# Fitting an antibody to a conjugal transfer protein

The surface this antibody Fv covers on its target, a conjugal transfer protein, is built from helices and their adjoining loops, with aromatic side chains lying among acidic and other polar ones. Every structure and binding outcome here comes from computation, not measurement.

Target sequence: MEYKVQINSLDNFKAWSGGLTTLNTVRERGGVDTLTVICEDIFSGDIPTETTINDWLWFDSDFIYQALGYDDLLEAS

Starting antibody: VH: QVQLVQSGAEVKKPGASVKVSCKAFGYTFTYYVMHWVRQAPGQGLEWVGWIIPVTGSTNYAQKFQGRVTMTRDTSISTAYMELSRLRSDDTAVYYCARRYDGSTALGIWGQGTMVTVSS VL: DIQMTQSPSSVSASVGDRVTIACRASESNIDGLNWYQQRPGKAPQLLIYAVDNLESGVPSRFSGSGSGTDFTLTINSLQPEDFATYYCQQEYNKRFTFGGGTKLEIK

Predicted structure:
């Protein structure tokens, strides 16, 4: 059973696999505070689980990069 | 408890479109990626794509790119898959499936929706 | 997309036998490999996730192994309820592909 996460900043989130790749990419560009706000807005009204946050980082990385203005990381169209 | 309930069987002619629904029960719909998987009669499983309900972001298998559209309505915890320009080889059972807690593997499956495409 | 080649396509076996089912990926960079069991007329059920982790309630006679491009599902001491179709499924770069399936039949 996964427990819900209480996180003040995603810089403290223990991501794994593809979620860690996304989080490190955002860390390297200095966007973690903005990413934290985006995460809070998306999941407002609920406290998501660790797996939910990691899956969002992993699977929705293009949404995240677009929201942060990292257009160079989006797959070519 | 945790359950995915799909819309009923459909019979369509070639060239038409079909929209299958998948309603989620017993969990927070926006927390989990929703997948669509199909299976033609007597054939194997084929991944169609996924949607992230909280954002609406999608990813489709190459085979379906340009013909499939996945949407959702978070107010009623329902995902949709629409397949256009139907062909006879689109005849299949279409499943929605949700990941298992702790992995990306598909642990929760709907009952399936038979879509028959015939002239 | 990564292609998954599953073999054999069918296998005939007796209760008590040991069966091995193989799955080969076209590329070695997969992020996850899962196995599903499907009984006739039913939706698939998750059996093994992340190569070698048994889903809750799955008997210990099932095991998964592999790395790189080559993965294996092993069933030790087959039981009557194990006669079904088995699918591998890979995940890479947020995309998913199933193997063609292996039908396990009673000899």
């Amino acid at each position: 059973m996964e427990y819900k996460v209480q996180i003040n900043s995603l810089d403290n989130f223990k991501a794994w696999s593809g979620g860690l790749t996304t989080l490190n990419t955002v860390r390297e560009r200095g966007g973690v505070d903005t990413l934290t706000v985006i995460c809070e807005d998306i999941f407002s009204g609920d406290i998501p689980t660790e797996t939910t946050i990691n899956d969002w980082l992993w699977f929705d990385s293009d949404f995240i990069y677009q929201a942060l203005g990292y257009d160079d990381l989006l797959e070519a169209s | 408890q945790v359950q995915l309930v799909q819309s009923g069987a459909e019979v369509k002619k070639p060239g038409a479109s079909v929209k299958v629904s998948c309603k989620a029960f017993g969990y927070t719909f926006t927390y989990y990626v929703m997948h669509w998987v199909r299976q033609a009669p007597g054939q194997g499983l084929e991944w169609v794509g996924w949607i992230i309900p909280v954002t609406g972001s999608t990813n489709y298998a190459q085979k379906f790119q340009g013909r499939v559209t996945m949407t959702r309505d978070t107010s009623i915890s329902t995902a949709y898959m629409e397949l256009s320009r139907l062909r006879s080889d689109d005849t299949a059972v279409y499943y929605c499936a949700r990941r298992y807690d702790g992995s990306t593997a598909l642990g929760i499956w709907g009952q399936g929706t038979m879509v028959t495409v015939s002239s | 997309d990564i292609q998954m080649t599953q073999s054999p396509s069918s296998v005939s076996a007796s209760v008590g036998d040991r069966v091995t089912i193989a799955c080969r990926a076209s590329e070695s960079n997969i992020d996850g490999l899962n196995w599903y069991q499907q009984r006739p007329g039913k939706a698939p059920q998750l059996l093994i996730y992340a190569v070698d982790n048994l889903e809750s309630g799955v008997p210990s006679r099932f095991s998964g192994s592999g790395s790189g491009t080559d993965f294996t599902l092993t069933i030790n001491s087959l039981q009557p309820e194990d006669f079904a179709t088995y699918y591998c499924q890979q995940e890479y770069n947020k995309r998913f592909t199933f193997g063609g399936g292996t039908k396990l039949e009673i000899k």

Numbering is sequential along each chain and follows no antibody scheme. Antibody residues are marked heavy or light, and all others belong to the target. Each design is made from and compared with the current lead, initially the starting antibody.

## Light Phe96 to Tyr

Would changing light Phe96 to Tyr make binding weaker or stronger? Probably neither; the predictions are roughly equal. Both rings rest against target Phe59, and the added hydroxyl finds no target partner. The current lead stays.

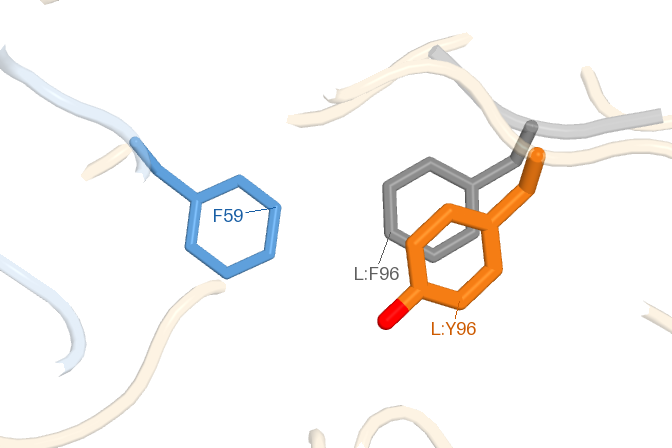
Light Phe96 to Tyr beside target Phe59, with the old side chain gray, the new one orange and the target blue. Dashes in these pictures mark polar contacts in a single prediction; the text follows the consensus of the predictions, so the two can differ.

## Heavy Ser57 to Val

Does changing heavy Ser57 to Val make a poorer binder? Yes, a far poorer one is predicted. Serine hydrogen-bonds to target Asp60, which valine cannot do. That may explain the loss, but this design cannot be placed reliably on the target, so its contacts are unknown.

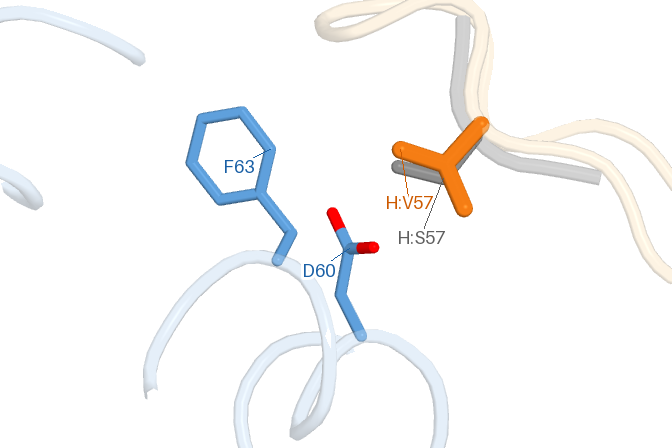
Heavy Ser57 to Val, laid onto the earlier design's pose, near target Asp60 and Phe63.

## Heavy Arg99 to Gln

Does changing heavy Arg99 to Gln strengthen, weaken or preserve binding? It strengthens it greatly, by the computed estimate. Arginine in CDR-H3 forms a salt bridge with target Asp55. Glutamine lies against Phe59 instead, while Asp55 gains a hydrogen bond from the heavy Gly102 backbone. A smaller, neutral residue may let the loop settle better, outweighing the salt bridge. This design becomes the current lead.

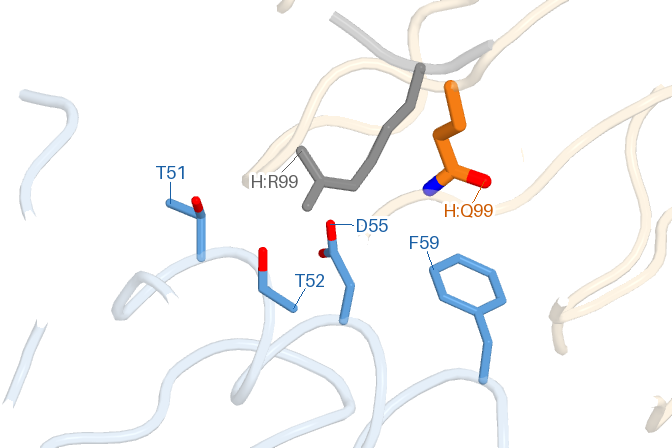
Heavy Arg99 to Gln near target Asp55 and Phe59.

## Heavy Val54 to Ile

With heavy Val54 changed to Ile, would the antibody hold on more firmly? No, it is expected to hold about as firmly as before. Both side chains meet the hydrophobic target residues Ile42 and Phe43, and the extra carbon reaches nothing new. Valine stays.

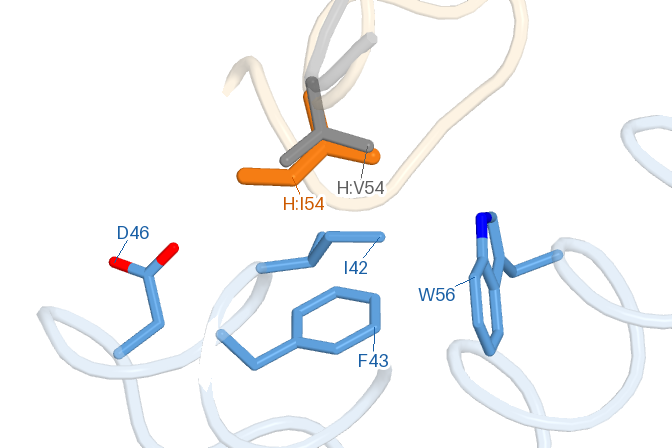
Heavy Val54 to Ile beside target Ile42 and Phe43.

## Heavy Ile52 to Pro

Would you expect heavy Ile52 to Pro to loosen the hold? Yes, the predicted hold loosens sharply. Isoleucine touches target Phe59 and Asp60, whereas proline keeps only Asp60. Heavy Val54 and heavy Thr55 also lose some packing, and heavy Ser57 loses its hydrogen bond, suggesting that proline's constrained backbone distorts CDR-H2.

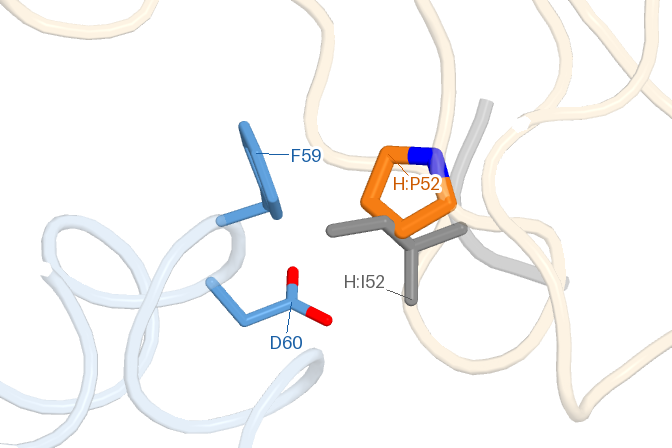
Heavy Ile52 to Pro beside target Phe59 and Asp60.

## Heavy Val54 to Tyr

Does the design with heavy Val54 to Tyr hold on more tightly? Seemingly not; its modelled grip loosens. Tyrosine keeps the contacts with target Ile42 and Phe43 and adds a hydrogen bond to Asp46. However, heavy Thr55 leaves Phe63 and heavy Gly102 loses its bond to Asp55, so accommodating the ring may cost more than it gains.

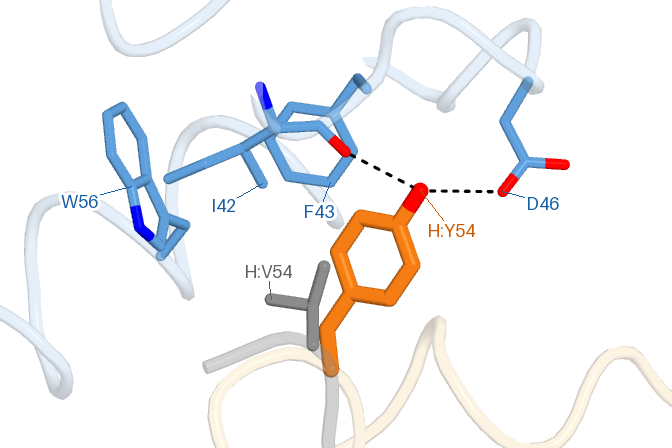
Heavy Val54 to Tyr near target Ile42, Phe43 and Asp46.

## Heavy Tyr31 to Phe

Would heavy Tyr31 to Phe make binding weaker or stronger? Stronger, according to the prediction. Tyrosine in CDR-H1 sits against target Phe43, Pro48 and Thr52 and hydrogen-bonds to Asp46. Phenylalanine gives up that bond, extends the packing to Asp46 and Ile47, and bonds to Thr52 through its backbone. The ring seems to seat better without the hydroxyl. This is now the current lead.

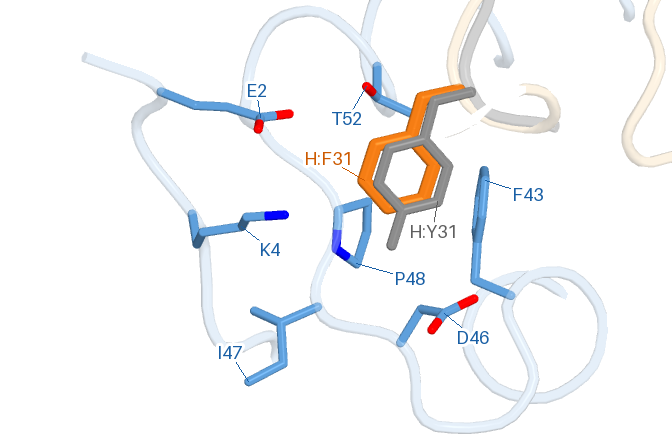
Heavy Tyr31 to Phe among target Phe43, Asp46, Ile47, Pro48 and Thr52.

## Heavy Phe31 to Asn and heavy Tyr100 to Ser

Is a design combining heavy Phe31 to Asn with heavy Tyr100 to Ser a poorer binder? Yes, it is predicted to be. Of the ring's partners, asparagine retains only target Thr52. Heavy position 100 only grazes the target before and after, so the lost ring is the likelier cause, though this pair cannot settle it.

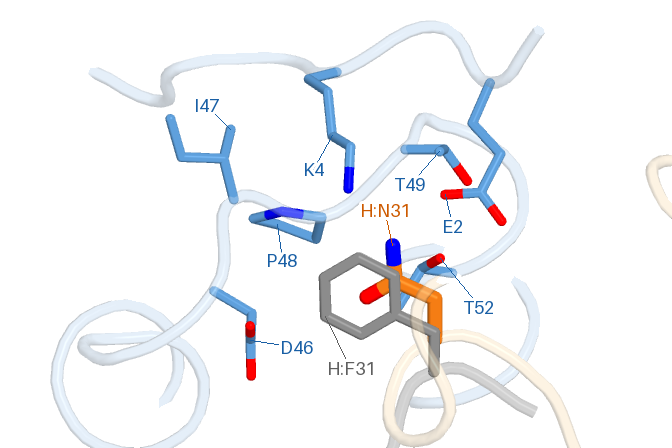
Heavy Phe31 to Asn near target Asp46, Pro48 and Thr52.

## Heavy Phe31 to Gln and light Phe96 to Lys

What is your best estimate for heavy Phe31 to Gln together with light Phe96 to Lys? Computed binding weakens. Glutamine hydrogen-bonds to target Thr52 and the Ile47 backbone but abandons Phe43. Lysine loses the light-chain ring's contact with Phe59 and finds no steady replacement. Either loss of aromatic packing could be responsible.

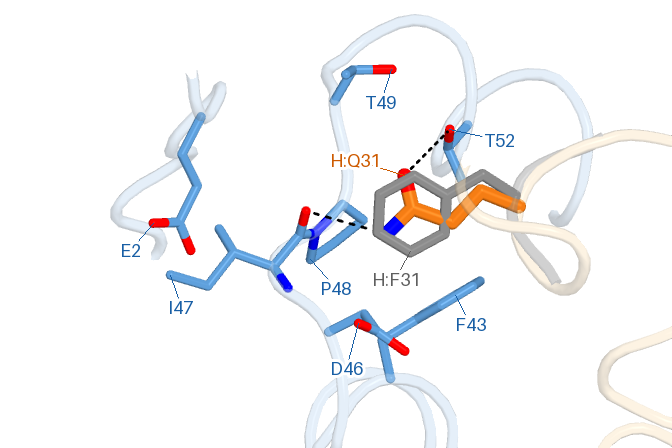
Heavy Phe31 to Gln near target Phe43, Ile47 and Thr52.

## Heavy Phe31 to Asn

If heavy Phe31 to Asn comes alone, does the antibody hold more firmly? No, less firmly, by prediction. Again only target Thr52 stays in contact, and a new bond from heavy Thr30 to Asp46 apparently cannot compensate. This substitution is thus enough to do harm, probably by leaving Phe43 and Pro48 without the ring.

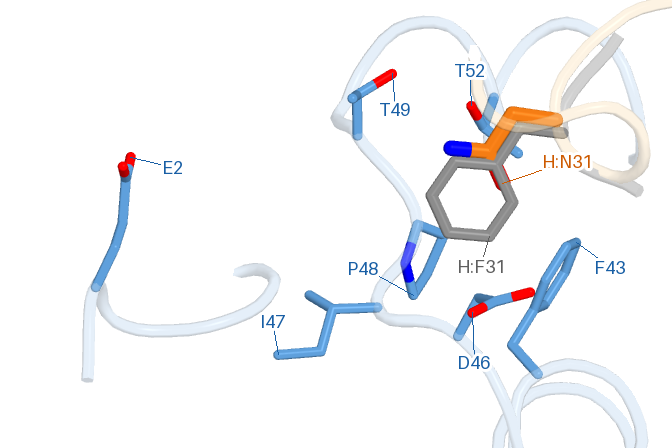
Heavy Phe31 to Asn near target Phe43, Pro48 and Thr52.

## Heavy Phe31 to Trp and heavy Gly102 to His

Would you expect heavy Phe31 to Trp with heavy Gly102 to His to loosen the hold? Yes, the modelled hold is much looser. Tryptophan reaches target Lys4 and Thr49 but leaves Asp46 and Ile47. Histidine exchanges glycine's backbone bonds to Trp16 and Asp55 for a hydrogen bond to Thr51. Either larger residue may fit badly.

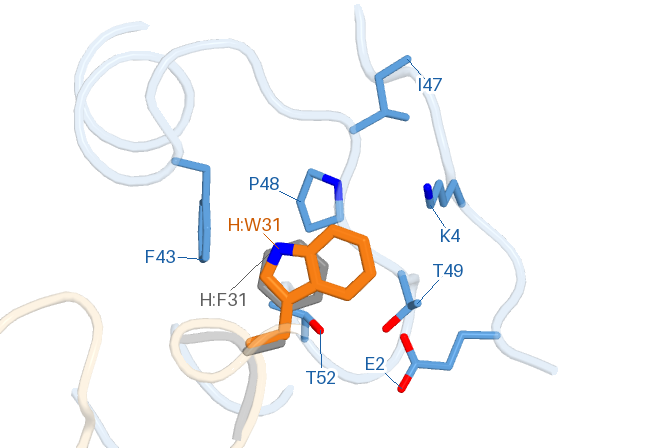
Heavy Phe31 to Trp among target Lys4, Phe43, Pro48 and Thr49.

## Heavy Ser57 to Arg

Does heavy Ser57 to Arg give a tighter grip? Seemingly not; the predicted grip is far weaker. Arginine lies along target Asp60, Asp62 and Phe63 and forms a salt bridge with Asp62, but serine's hydrogen bond to Asp60 disappears. As with valine, the result suggests that a small, well-placed hydroxyl matters here, even more than complementary charge.

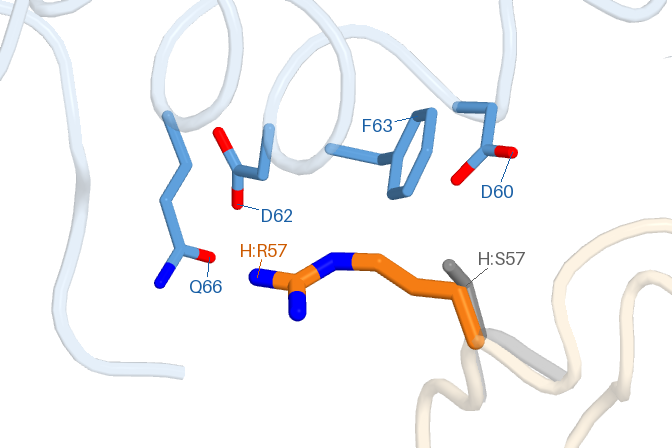
Heavy Ser57 to Arg beside target Asp60, Asp62 and Phe63.

## Light Lys94 to Ser

Would the design with light Lys94 to Ser bind more weakly or more strongly? Much more weakly, the prediction says. Serine still touches target Phe59 but lacks lysine's hydrogen bond to Ser61, presumably because it is too short. Other contacts also go, including light Glu91 against Phe59 and the bond from light Asp31 to Ser17.

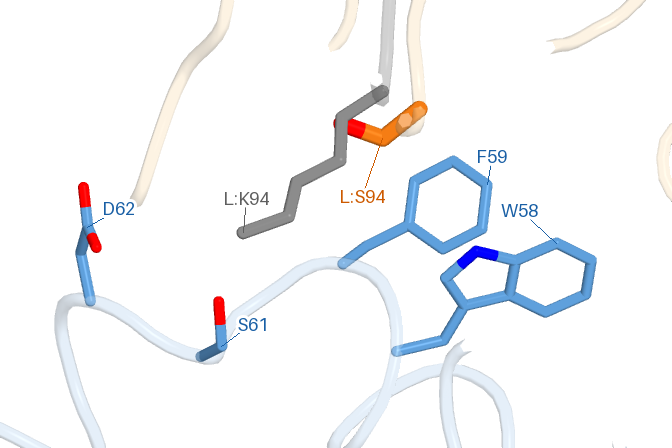
Light Lys94 to Ser near target Phe59 and Ser61.

## Heavy Phe31 to Thr and heavy Thr55 to Ser

Is the antibody a poorer binder with heavy Phe31 to Thr and heavy Thr55 to Ser? Yes, it is computed to be far poorer. The new threonine touches only target Thr52. The serine preserves a hydrogen bond to Asp60 and contact with Phe63 but, lacking a methyl group, loses Ile42. Both substitutions thin the cover over Ile42 and Phe43, and may share the blame.

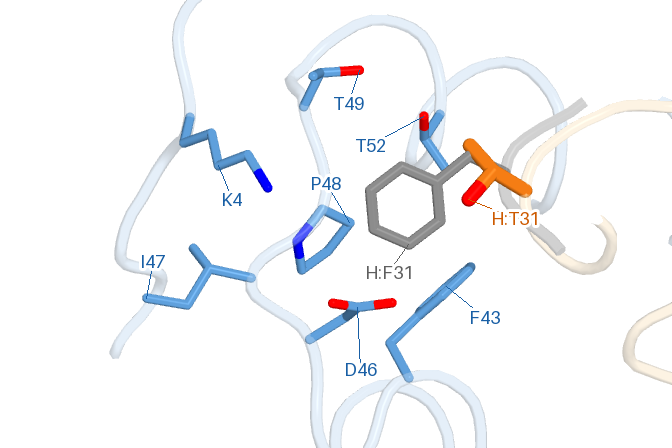
Heavy Phe31 to Thr near target Phe43, Pro48 and Thr52.

## Heavy Gln99 to Phe and light Lys94 to Leu

Do heavy Gln99 to Phe and light Lys94 to Leu together strengthen, weaken or preserve binding? They weaken predicted binding severely. Both positions still touch target Phe59, and leucine adds Trp58, but the hydrogen bond to Ser61 is lost. That echoes serine at light position 94, although the new heavy-chain ring could also contribute.

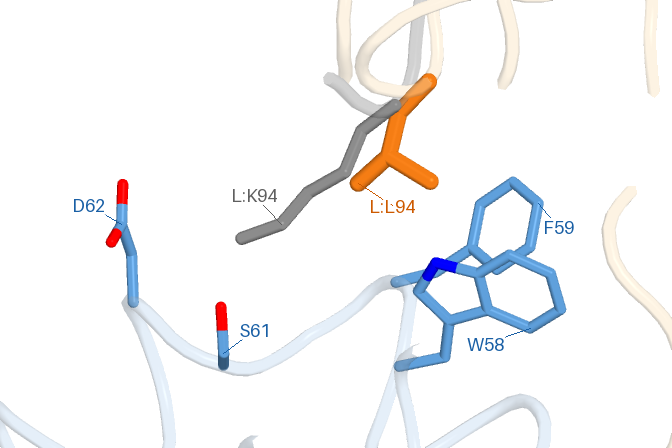
Light Lys94 to Leu beside target Trp58, Phe59 and Ser61.

## Heavy Ile52 to His and heavy Gly102 to Tyr

Given heavy Ile52 to His and heavy Gly102 to Tyr, would the antibody hold more firmly? No, it is expected to hold less firmly. Histidine hydrogen-bonds to target Asp60 and touches Asp55 and Trp56, but leaves Phe59. Tyrosine replaces glycine's backbone bonds with packing against Trp16 and Glu50 and hydrogen bonds to Glu50 and Thr51. Losing isoleucine's nonpolar fit may outweigh these additions.

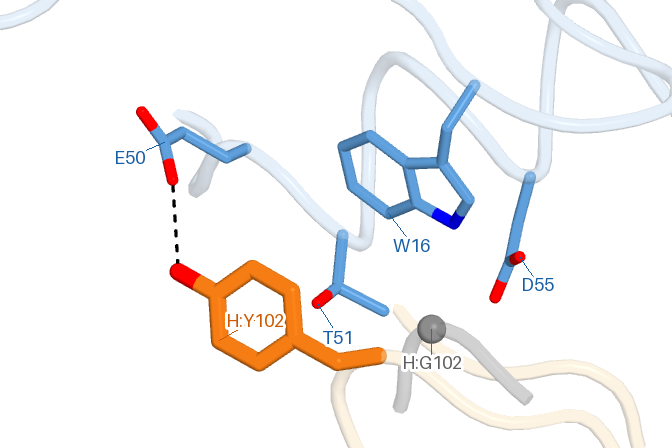
Heavy Gly102 to Tyr near target Trp16, Glu50, Thr51 and Asp55.

## Heavy Val33 to Ile and heavy Gly102 to Tyr

Would you expect heavy Val33 to Ile with heavy Gly102 to Tyr to loosen the hold? No, the predicted hold tightens. Valine has no steady target contact in the current lead, whereas the longer isoleucine reaches Phe59, which heavy Gln99 now leaves. Tyrosine again meets Trp16, Glu50 and Thr51, this time with heavy Ile52 intact. Neither substitution is tested alone, so the credit goes to the pair, and both enter the current lead.

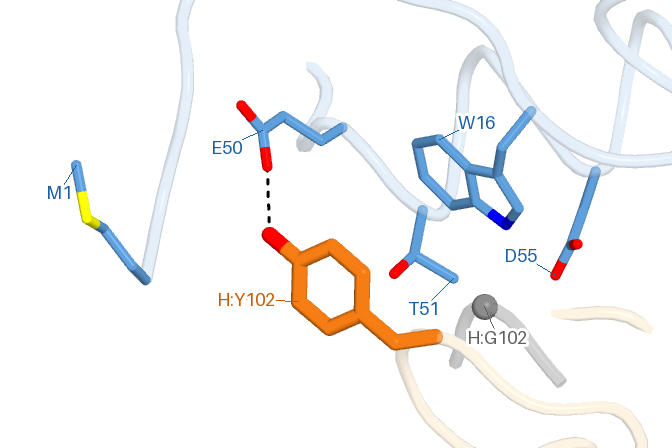
Heavy Gly102 to Tyr among target Trp16, Glu50 and Thr51.

## Heavy Phe31 to Trp and heavy Tyr100 to Asn

Does the design with heavy Phe31 to Trp and heavy Tyr100 to Asn hold on more tightly? Seemingly not; its computed grip loosens. Tryptophan gains target Lys4 but loses Phe43, Asp46 and Ile47, while heavy position 100 still only brushes Thr51 and Asp55. An oversized ring is a plausible cause, though it is not isolated. The current lead stands.

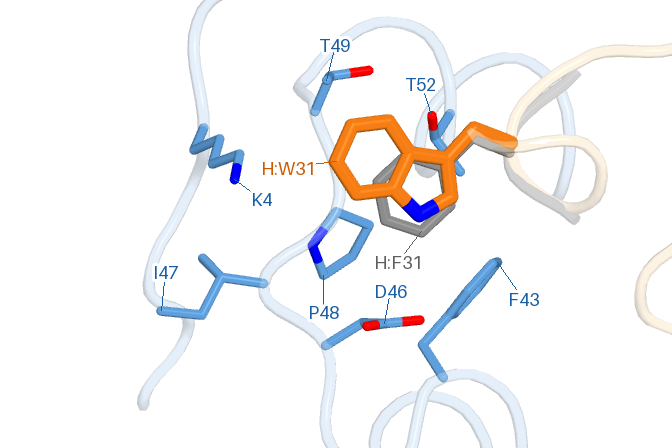
Heavy Phe31 to Trp near target Lys4, Phe43, Asp46 and Ile47.

## What this target wants from a binder

The best design overall carries four heavy-chain substitutions: Tyr31 to Phe, Val33 to Ile, Arg99 to Gln and Gly102 to Tyr. It is predicted to bind far better than the starting antibody, with a confidently modelled interface.

Final antibody: VH: QVQLVQSGAEVKKPGASVKVSCKAFGYTFTFYIMHWVRQAPGQGLEWVGWIIPVTGSTNYAQKFQGRVTMTRDTSISTAYMELSRLRSDDTAVYYCARQYDYSTALGIWGQGTMVTVSS VL: DIQMTQSPSSVSASVGDRVTIACRASESNIDGLNWYQQRPGKAPQLLIYAVDNLESGVPSRFSGSGSGTDFTLTINSLQPEDFATYYCQQEYNKRFTFGGGTKLEIK

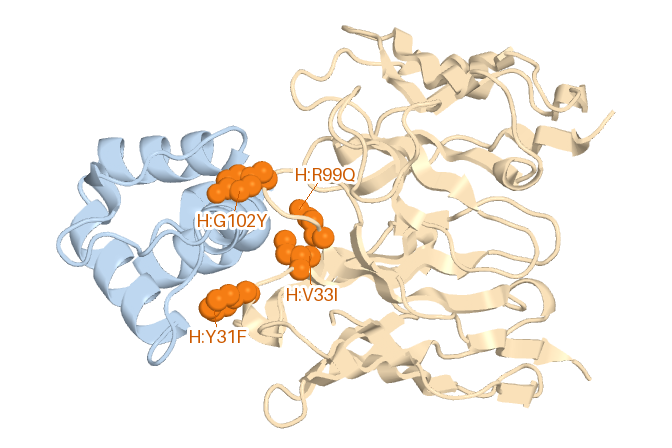
The whole final complex, with the target pale blue, the antibody pale orange and the side chains that differ from the start as orange spheres.

The predictions favor nonpolar packing around target Phe59, supplied by heavy Ile33, heavy Trp50, heavy Ile52 and either Phe or Tyr at light position 96. Around target Ile42, Phe43 and Pro48, they favor phenylalanine at heavy position 31 and a compact branched residue, Val or Ile, at heavy position 54.

Polar contacts appear to depend on reach. Heavy Thr55 and heavy Ser57 offer short hydroxyl side chains to target Asp60, while the long light Lys94 bonds to Ser61. In CDR-H3, glutamine is preferred to arginine at heavy position 99, and heavy Tyr102 against target Trp16 and Glu50 is favored when paired with heavy Ile33.

The predictions argue against proline at heavy position 52, tyrosine at heavy position 54, and giving up heavy Ser57 or light Lys94. Designs replacing heavy Phe31 with a polar residue or tryptophan also fare worse, though most carry a second substitution. Acidic as this surface is, the predictions favor a neutral side chain that fits over an arginine salt bridge at both heavy positions 57 and 99.